Designing a minibinder against cyclic pyranopterin monophosphate synthase

The binder covers a surface of cyclic pyranopterin monophosphate synthase made of a largely nonpolar helix face, a neighbouring loop and an exposed strand edge, with charged side chains around the rim. The structures and outcomes described here all come from computation, and none has been measured in an experiment.

The target sequence is: MEFTHLNESGRARMVDVGGKDDTNREATARACIKMNRETISMIRDGQMKKGDVLSVAQVGGIMGAKRTSDIIPMCHNIFISGVDIEFKLHEEEIEISAVAKTRGKTGIEMEALTAVSVAALTIYDMCKAVDKGMVISDIMLIKKTGGKSGDYERESI

The starting binder, 93 residues long, is: SESRSTRLRMRNLSEEGVLRALKIIIFDLLDIPLDERDIRKLARLLHEVMEAWRRGEEPDERELNRLMRELDRKYGLESGFDEETESRWGRSR

Predicted complex (target, then binder):
């Protein structure tokens, strides 16, 4: 399909949100990046040459959320009232979570997804000199609330 | 056991911490040679927004958003989805 959100004449259009009431909207997204145990230890111990990996990824993810309209076609710039990024370091992976919040007429799930994606890419770029085989996986929406179409929460896996 | 999993939240980064992170992203990772003055202003404005978020306050993002757009134009980093090109992809706003 080359077009999405087409009217009956086949022209692409943005969704009209002018009739919706402002609500508090929240989305949680998750991603994983798998890497060697040694790489995890270097991150935990602050041994990466380029700097503090998780602090840089936090800032990278926040900037990614703010640039979602530059990256995803048909997404427009929205107000962001908060982005909270959390990392869990496991033995051979880092789990990345982002909670993004807005007040407005449009959901914020793409900003949350972009935040975890860019955070994962930032980790990759900072660590690639010492780990050539990293894999970013499981970029997914976990939960969204506050939209008129109802809430979503991913079932347990 | 539980030491195998370390939970980190949004850290309370200082303005200098944000500046260091931005320098790593922009200079080292992206190889974009922003002027020192430009990146310090970006760090200050981003830090102000992050602090408002931390305090549960609504940030004023207008100056940060304006600066990000100005820097994109100044350094030739514009996306293909500005207001002048919106007609190719539909309308925004």
């Amino acid at each position: 399909m080359e077009f999405t959100h087409l009217n009956e004449s086949g022209r692409a259009r943005m969704v009209d949100v002018g009739g919706k009431d402002d609500t508090n909207r929240e989305a949680t997204a998750r991603a994983c990046i798998k890497m060697n145990r040694e790489t995890i230890s270097m991150i935990r111990d602050g041994q990466m040459k380029k700097g503090d990996v998780l602090s840089v990824a936090q800032v990278g993810g926040i900037m990614g959320a703010k640039r979602t309209s530059d990256i995803i076609p048909m997404c427009h710039n929205i107000f962001i009232s908060g982005v909270d990024i959390e990392f869990k370091l496991h033995e051979e992976e880092i789990e990345i979570s982002a909670v993004a919040k807005t007040r407005g007429k449009t959901g914020i799930e793409m900003e949350a997804l972009t935040a975890v994606s860019v955070a994962a890419l930032t980790i990759y770029d900072m660590c690639k000199a010492v780990d050539k085989g990293m894999v970013i996986s499981d970029i997914m929406l976990i939960k969204k609330t506050g939209g008129k179409s109802g809430d979503y929460e991913r079932e347990s896996i | 056991s539980e030491s195998r999993s370390t939970r980190l939240r949004m850290r309370n980064l200082s303005e200098e911490g944000v500046l260091r992170a931005l320098k790593i992203i922009i200079f080292d990772l992206l190889d974009i040679p922003l002027d020192e003055r430009d990146i310090r202003k970006l760090a200050r404005l981003l830090h102000e927004v992050m602090e408002a978020w931390r305090r549960g306050e609504e940030p004023d993002e207008r100056e940060l958003n304006r600066l990000m757009r100005e820097l994109d134009r100044k350094y030739g980093l514009e996306s293909g989805f500005d207001e002048e090109t919106e007609s190719r992809w539909g309308r925004s706003r």

The binder's first helix lies against target Val56, Val59 and Met126. Its second meets target Ile62, Met63 and the stretch from Ile80 to Val83, and its third runs past target Lys66 and Arg67. Its N-terminal loop follows the target's strand edge. Mutations always refer to the binder, and each design is built on, and compared with, the best design so far.

What does E61T do in the binder's third helix? It is predicted to be harmful, and the starting design stays. Binder Glu61 forms a salt bridge with target Lys66 and a hydrogen bond to the backbone of target Ile80. Threonine is shorter and uncharged, and only grazes target Lys66 and Phe79. The site probably suits a side chain with glutamate's reach and charge.

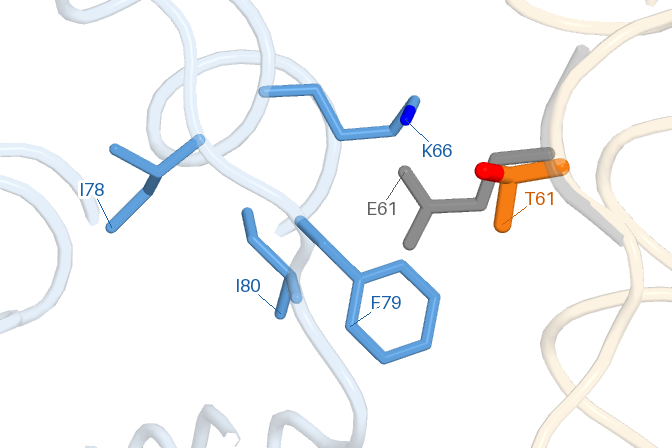
E61T beside target Lys66, Phe79 and Ile80, with the old side chain in gray, the new one in orange and target residues in blue. The close-ups each come from a single predicted structure, whose polar contacts are dashed; only those that persist from model to model count as bonds in the text.

How do R7K, M10F, E61T and R62S fare together? The design scores far below the start and is dropped. Its placement on the target is too uncertain for new contacts to be read. Originally, binder Arg7 pairs with target Glu86 and binder Met10 rests against target Gln58, while binder Arg62 has no lasting contact. E61T is unfavorable alone, but the others' share is unknown.

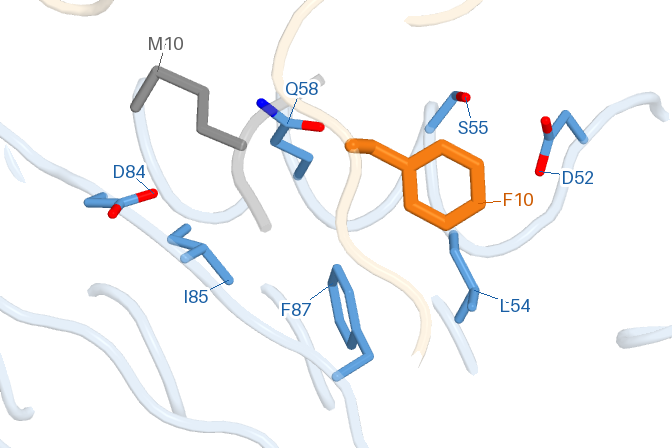
M10F near target Gln58, Asp84 and Ile85.

What happens with L22F in the first helix? Computed binding goes down, so leucine stays. Binder Leu22 touches target Val59, and phenylalanine touches both Val59 and Met63. Meanwhile binder Glu61 loses its hydrogen bond to target Ile80. The bulkier ring may disturb the fit despite covering more nonpolar surface.

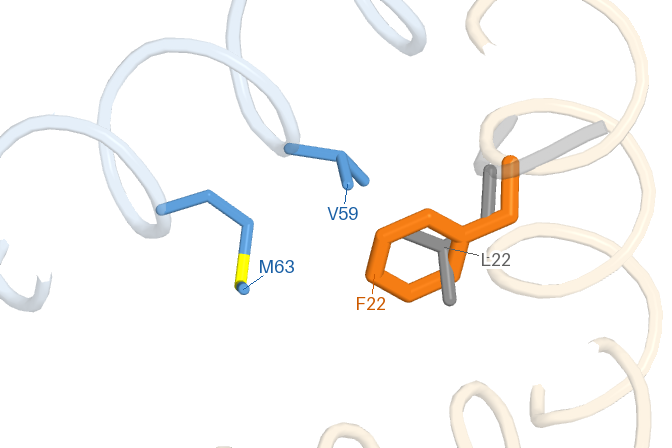
L22F beside target Val59 and Met63.

Does R4Q, near the N-terminus, make a difference? It is predicted to be harmless, but brings no gain and is not kept. Binder Arg4 forms a salt bridge with target Glu91, whereas neutral glutamine only brushes that area. This peripheral charge pair seems to contribute little.

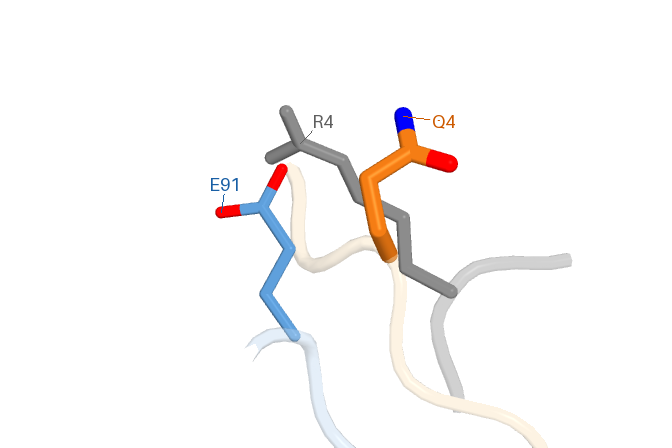
R4Q near target Glu91.

What about L30W in the first helix? This design ranks higher and becomes the best design so far. Neither leucine nor tryptophan makes consistent contact with the target, so the contacts do not explain the gain. The larger side chain might help the binder hold its own shape.

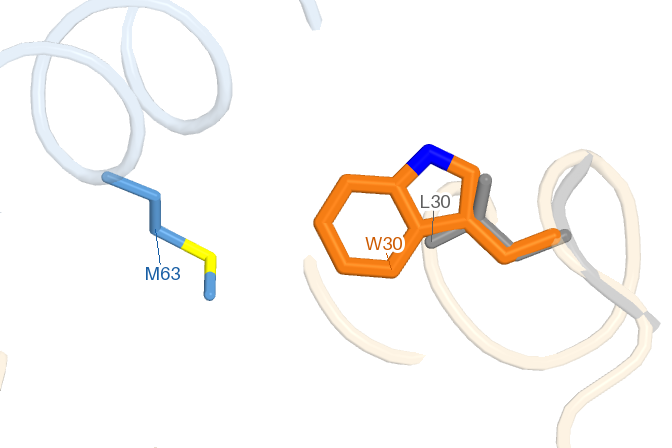
L30W with target Met63 nearby.

What follows from adding I26Y, F81E, R88L and W89Y? The result is a better predicted binder, and all four join Trp30 in the best design so far. Binder Ile26 has no regular partner, but tyrosine reaches target Arg67 and forms a hydrogen bond. The other three positions, in the binder's C-terminal loop, make no lasting contact before or after. The new bond is a plausible contributor, although no single mutation can be credited. In this model the binder's N-terminal loop also sits differently, with Arg7, Leu8 and Arg9 only skimming the target's strand.

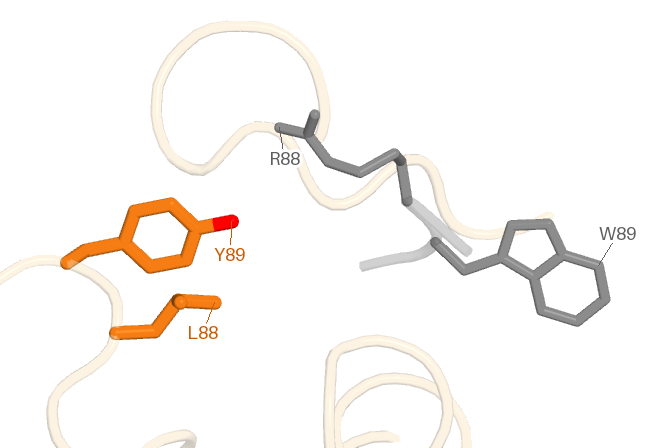
W89Y and R88L, with the old binder laid onto the new pose and no target residue close enough to be drawn.

Where do L8F, I25Y, Y26H and E58L leave the design? It ranks lower and is set aside. Binder Phe8 settles against target Leu54, Phe87 and Leu89, and binder Leu58 keeps glutamate's contact with target Phe79. However, binder Tyr25 meets target Gly60 and Met63 instead of Val56 and Val59, and binder His26 lacks the hydrogen bond to target Arg67. Binder Asp28 also approaches the like-charged target Asp125. These changes along the first helix may outweigh the added loop contacts.

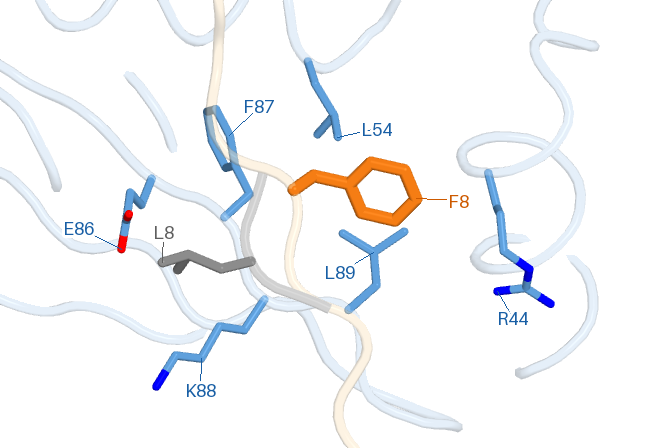
L8F among target Leu54, Phe87 and Leu89.

How does the binder respond to R11K, A21K, I24R and L29H? Computed binding falls sharply, and none is kept. Lysine at binder position 11 loses arginine's salt bridge with target Asp52 and its hydrogen bond involving target Gln58. Binder Lys21 puts a charge against target Val56 and Val59, while binder Arg24 gives up target Met126. New hydrogen bonds, from binder Arg24 to the target Lys50 backbone and from binder His29 to target Asp125, do not compensate. Placing charges against nonpolar surface is a likely cost, though the effects cannot be separated.

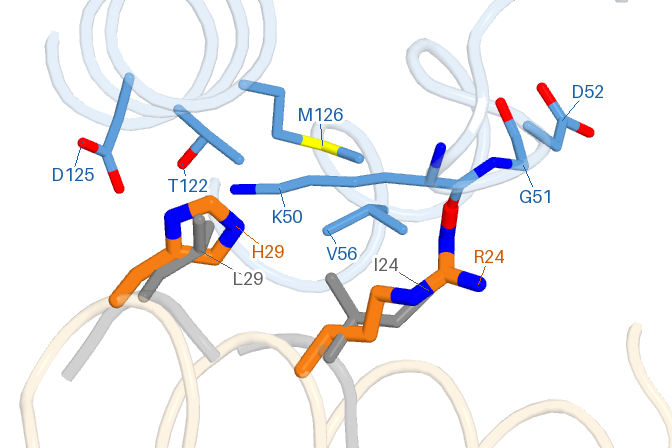
I24R and L29H near target Lys50, Val56, Asp125 and Met126.

What is the effect of N65D in the third helix? The design scores about level with the best design so far, which stays. Binder Asn65 hydrogen-bonds to target Lys66, and aspartate turns this into a salt bridge. Binder Glu61, however, loses its contacts with target Phe79 and Ile80. The gain and losses may cancel, or a second acid may add little to a lysine that is already paired.

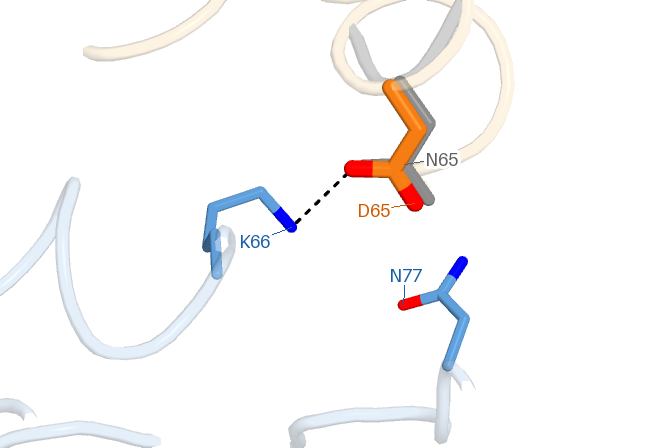
N65D beside target Lys66 and Asn77.

What comes of L8F, R9L, E58Y and D72E? They give a much poorer predicted binder and are discarded. Binder Phe8 makes a backbone hydrogen bond with target Phe87, and binder Leu9 rests on target Leu54 and Phe87. Binder Tyr58 leaves target Phe79 for Ser81 and Arg103. Binder Glu72, like aspartate, pairs with target Arg67 while sitting near the acidic Asp70. The whole binder shifts, with its Trp53 losing a hydrogen bond to target Ser81 and its Met68 leaving target Met63. The local gains may come at the expense of the central fit.

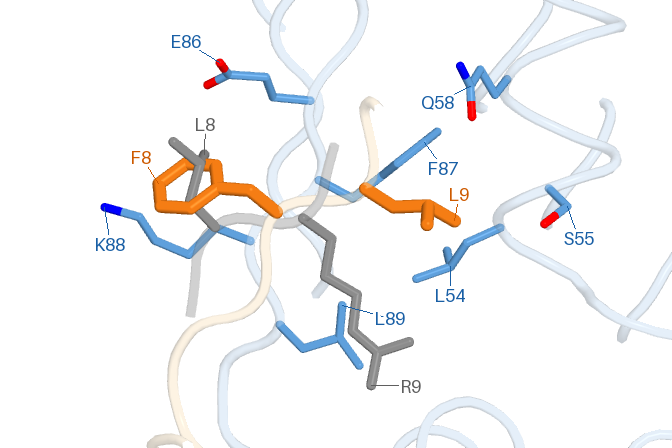
L8F and R9L near target Leu54, Phe87 and Leu89.

How does the combination of R7E, L13S, A21M and L29R perform? It ranks far lower and is not carried forward. Binder Glu7 has no stable contact, and binder Ser13 loses leucine's contact with target Ser55. Binder Met21 touches that serine as well as target Val56 and Val59. Binder Arg29 gains a salt bridge with target Asp125 but gives up Met126. The binder moves, and its Leu22 parts from target Val59, which suggests that the first helix no longer sits as well.

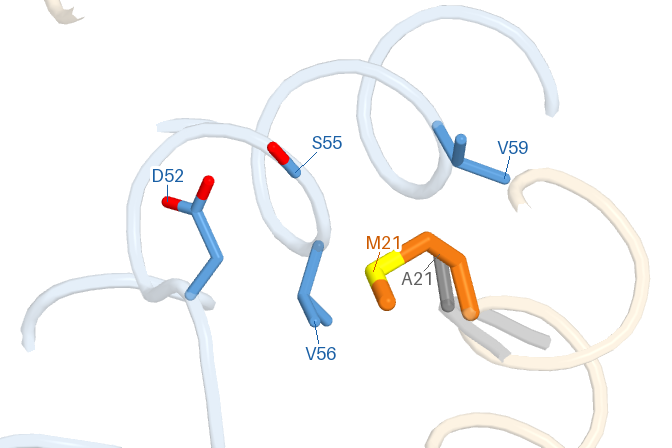
A21M beside target Ser55, Val56 and Val59.

What do R7Y, M10F, A21Y and E58V do together? Computed binding goes down steeply, so the best design so far is unchanged. Binder Tyr7 lies against target Lys88, position 10 trades target Asp84 for Gln58, and binder Val58 still meets target Phe79. Binder Tyr21 places a large ring where alanine fits against target Val56 and Val59. Crowding is possible, since lysine and methionine here also appear in much poorer designs, but each comes with other mutations.

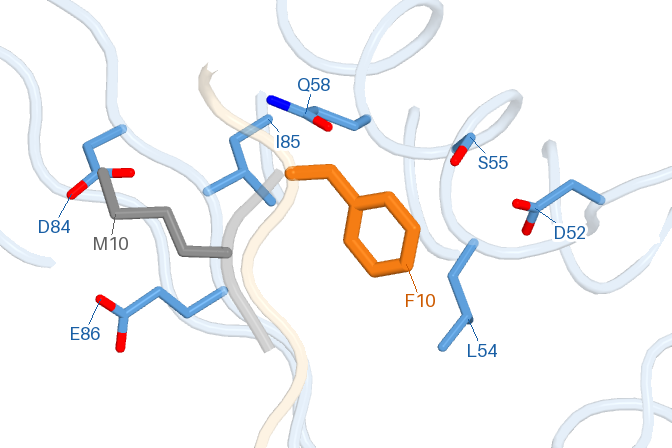
M10F near target Gln58, Asp84 and Ile85.

What does W53Y do in the second helix? It is predicted to be roughly neutral, and tryptophan is retained. Binder Trp53 covers target Ile62 and Ile80 through Val83, and hydrogen-bonds to the backbone of Ile80 and Ser81. Tyrosine loses those bonds and the Ile62 contact but still covers Ile80 through Val83. Broad coverage by a ring seems to matter more than the hydrogen bonds.

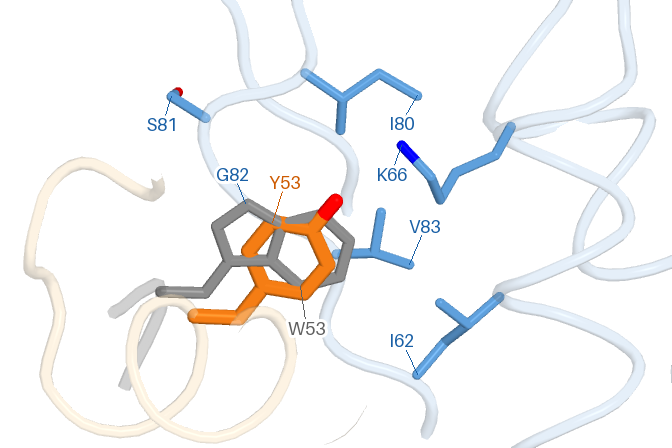
W53Y beside target Ile62 and Ile80 through Val83.

And what of W53T at the same position? This design scores far below the best design so far and is dropped. Of the patch that tryptophan covers, threonine reaches only target Gly82. The binder shifts, and its Glu61 loses the hydrogen bond to target Ile80. Glycine has no side chain, so it probably leaves a hollow that a large residue can fill and threonine cannot.

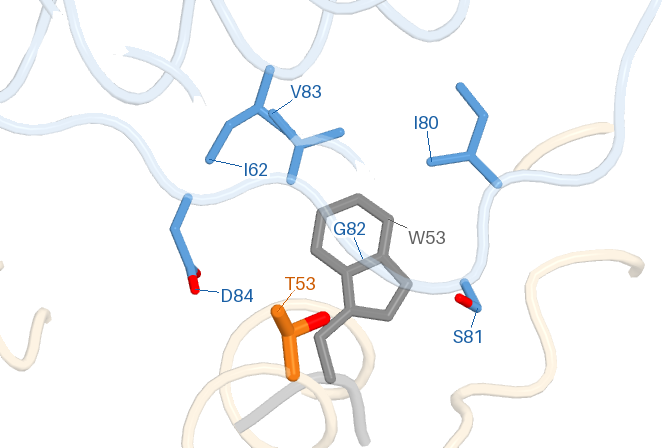
W53T near target Ile80, Gly82 and Val83.

How does Y26D fare in the first helix? It is predicted to be very harmful, so tyrosine stays. Aspartate could in principle pair with target Arg67, but it makes no lasting contact, probably because it is too short. The binder shifts, its Leu29 leaves target Asp125, and its Asp28 comes near that like charge. Tyrosine's length and bulk appear more useful here than a complementary charge.

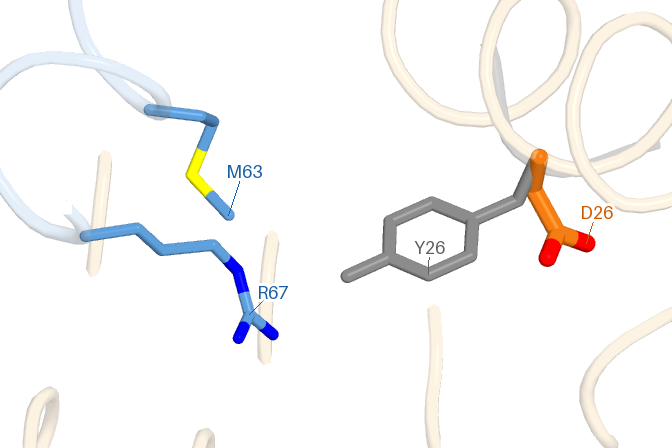
Y26D near target Met63 and Arg67.

What happens when R7I, L8F, L22F and E61K are combined? The design ranks much lower and is discarded. No reliable bound arrangement emerges, so only the old contacts offer clues. Binder Arg7 and Leu8 touch the target lightly, and L22F is unfavorable alone in the starting design. E61K replaces the partner of target Lys66 with another positive charge, which would be expected to repel it.

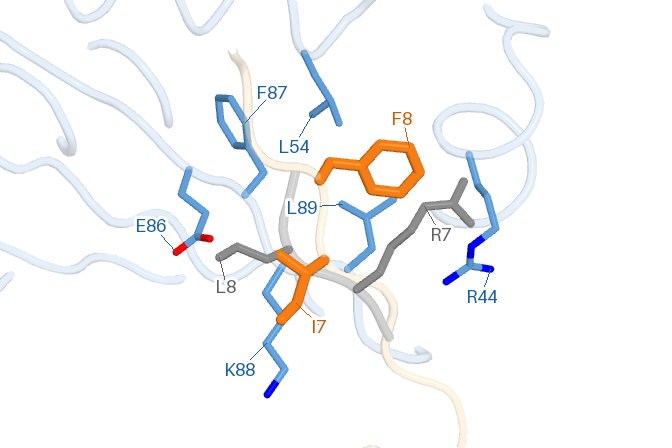
L8F and R7I near target Glu86, Phe87 and Lys88.

What does W53H do in the second helix? Computed binding drops a long way, and tryptophan stays. Histidine, like threonine, touches only target Gly82. Binder Glu58 also leaves target Phe79, and binder Glu61 loses its hydrogen bond to target Ile80. Being aromatic is apparently not enough, as this smaller, more polar ring fails to span the patch that tryptophan and tyrosine cover.

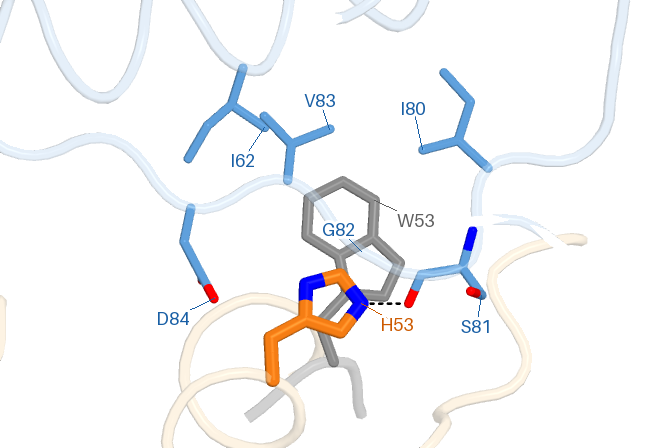
W53H near target Ile80, Gly82 and Val83.

The best design overall carries I26Y, L30W, F81E, R88L and W89Y. It ranks far above the start, and its interface is predicted with confidence.

Its sequence is: SESRSTRLRMRNLSEEGVLRALKIIYFDLWDIPLDERDIRKLARLLHEVMEAWRRGEEPDERELNRLMRELDRKYGLESGEDEETESLYGRSR

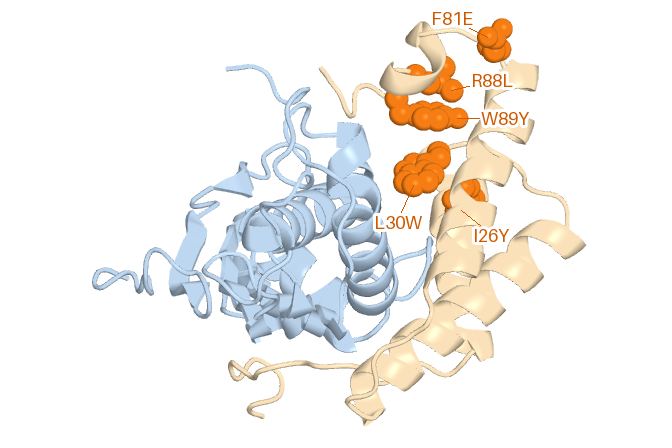
The whole final complex, with the target in pale blue, the binder in pale orange and the side chains that differ from the start as orange spheres.

On this target, the predictions favor a large aromatic residue, tryptophan or tyrosine, at binder position 53 to cover target Ile80 through Val83. They favor tyrosine at position 26, reaching target Arg67, and glutamate at position 61, paired with target Lys66. Shortening these side chains to threonine at 53 or 61, histidine at 53 or aspartate at 26 lowers predicted binding. Position 65 accepts asparagine or aspartate, and the salt bridge at position 4 appears dispensable. Tryptophan is preferred to leucine at position 30, for reasons the contacts do not reveal.

Along the first helix, the predictions favor keeping the nonpolar binder residues Ala21, Leu22, Ile24, Ile25 and Leu29 against target Val56, Val59 and Met126, with binder Arg11 nearby pairing with target Asp52. Bulkier or charged replacements there look best avoided, although only L22F is examined alone. Extra contacts at the edge do not rescue designs in which the helices lose their fit.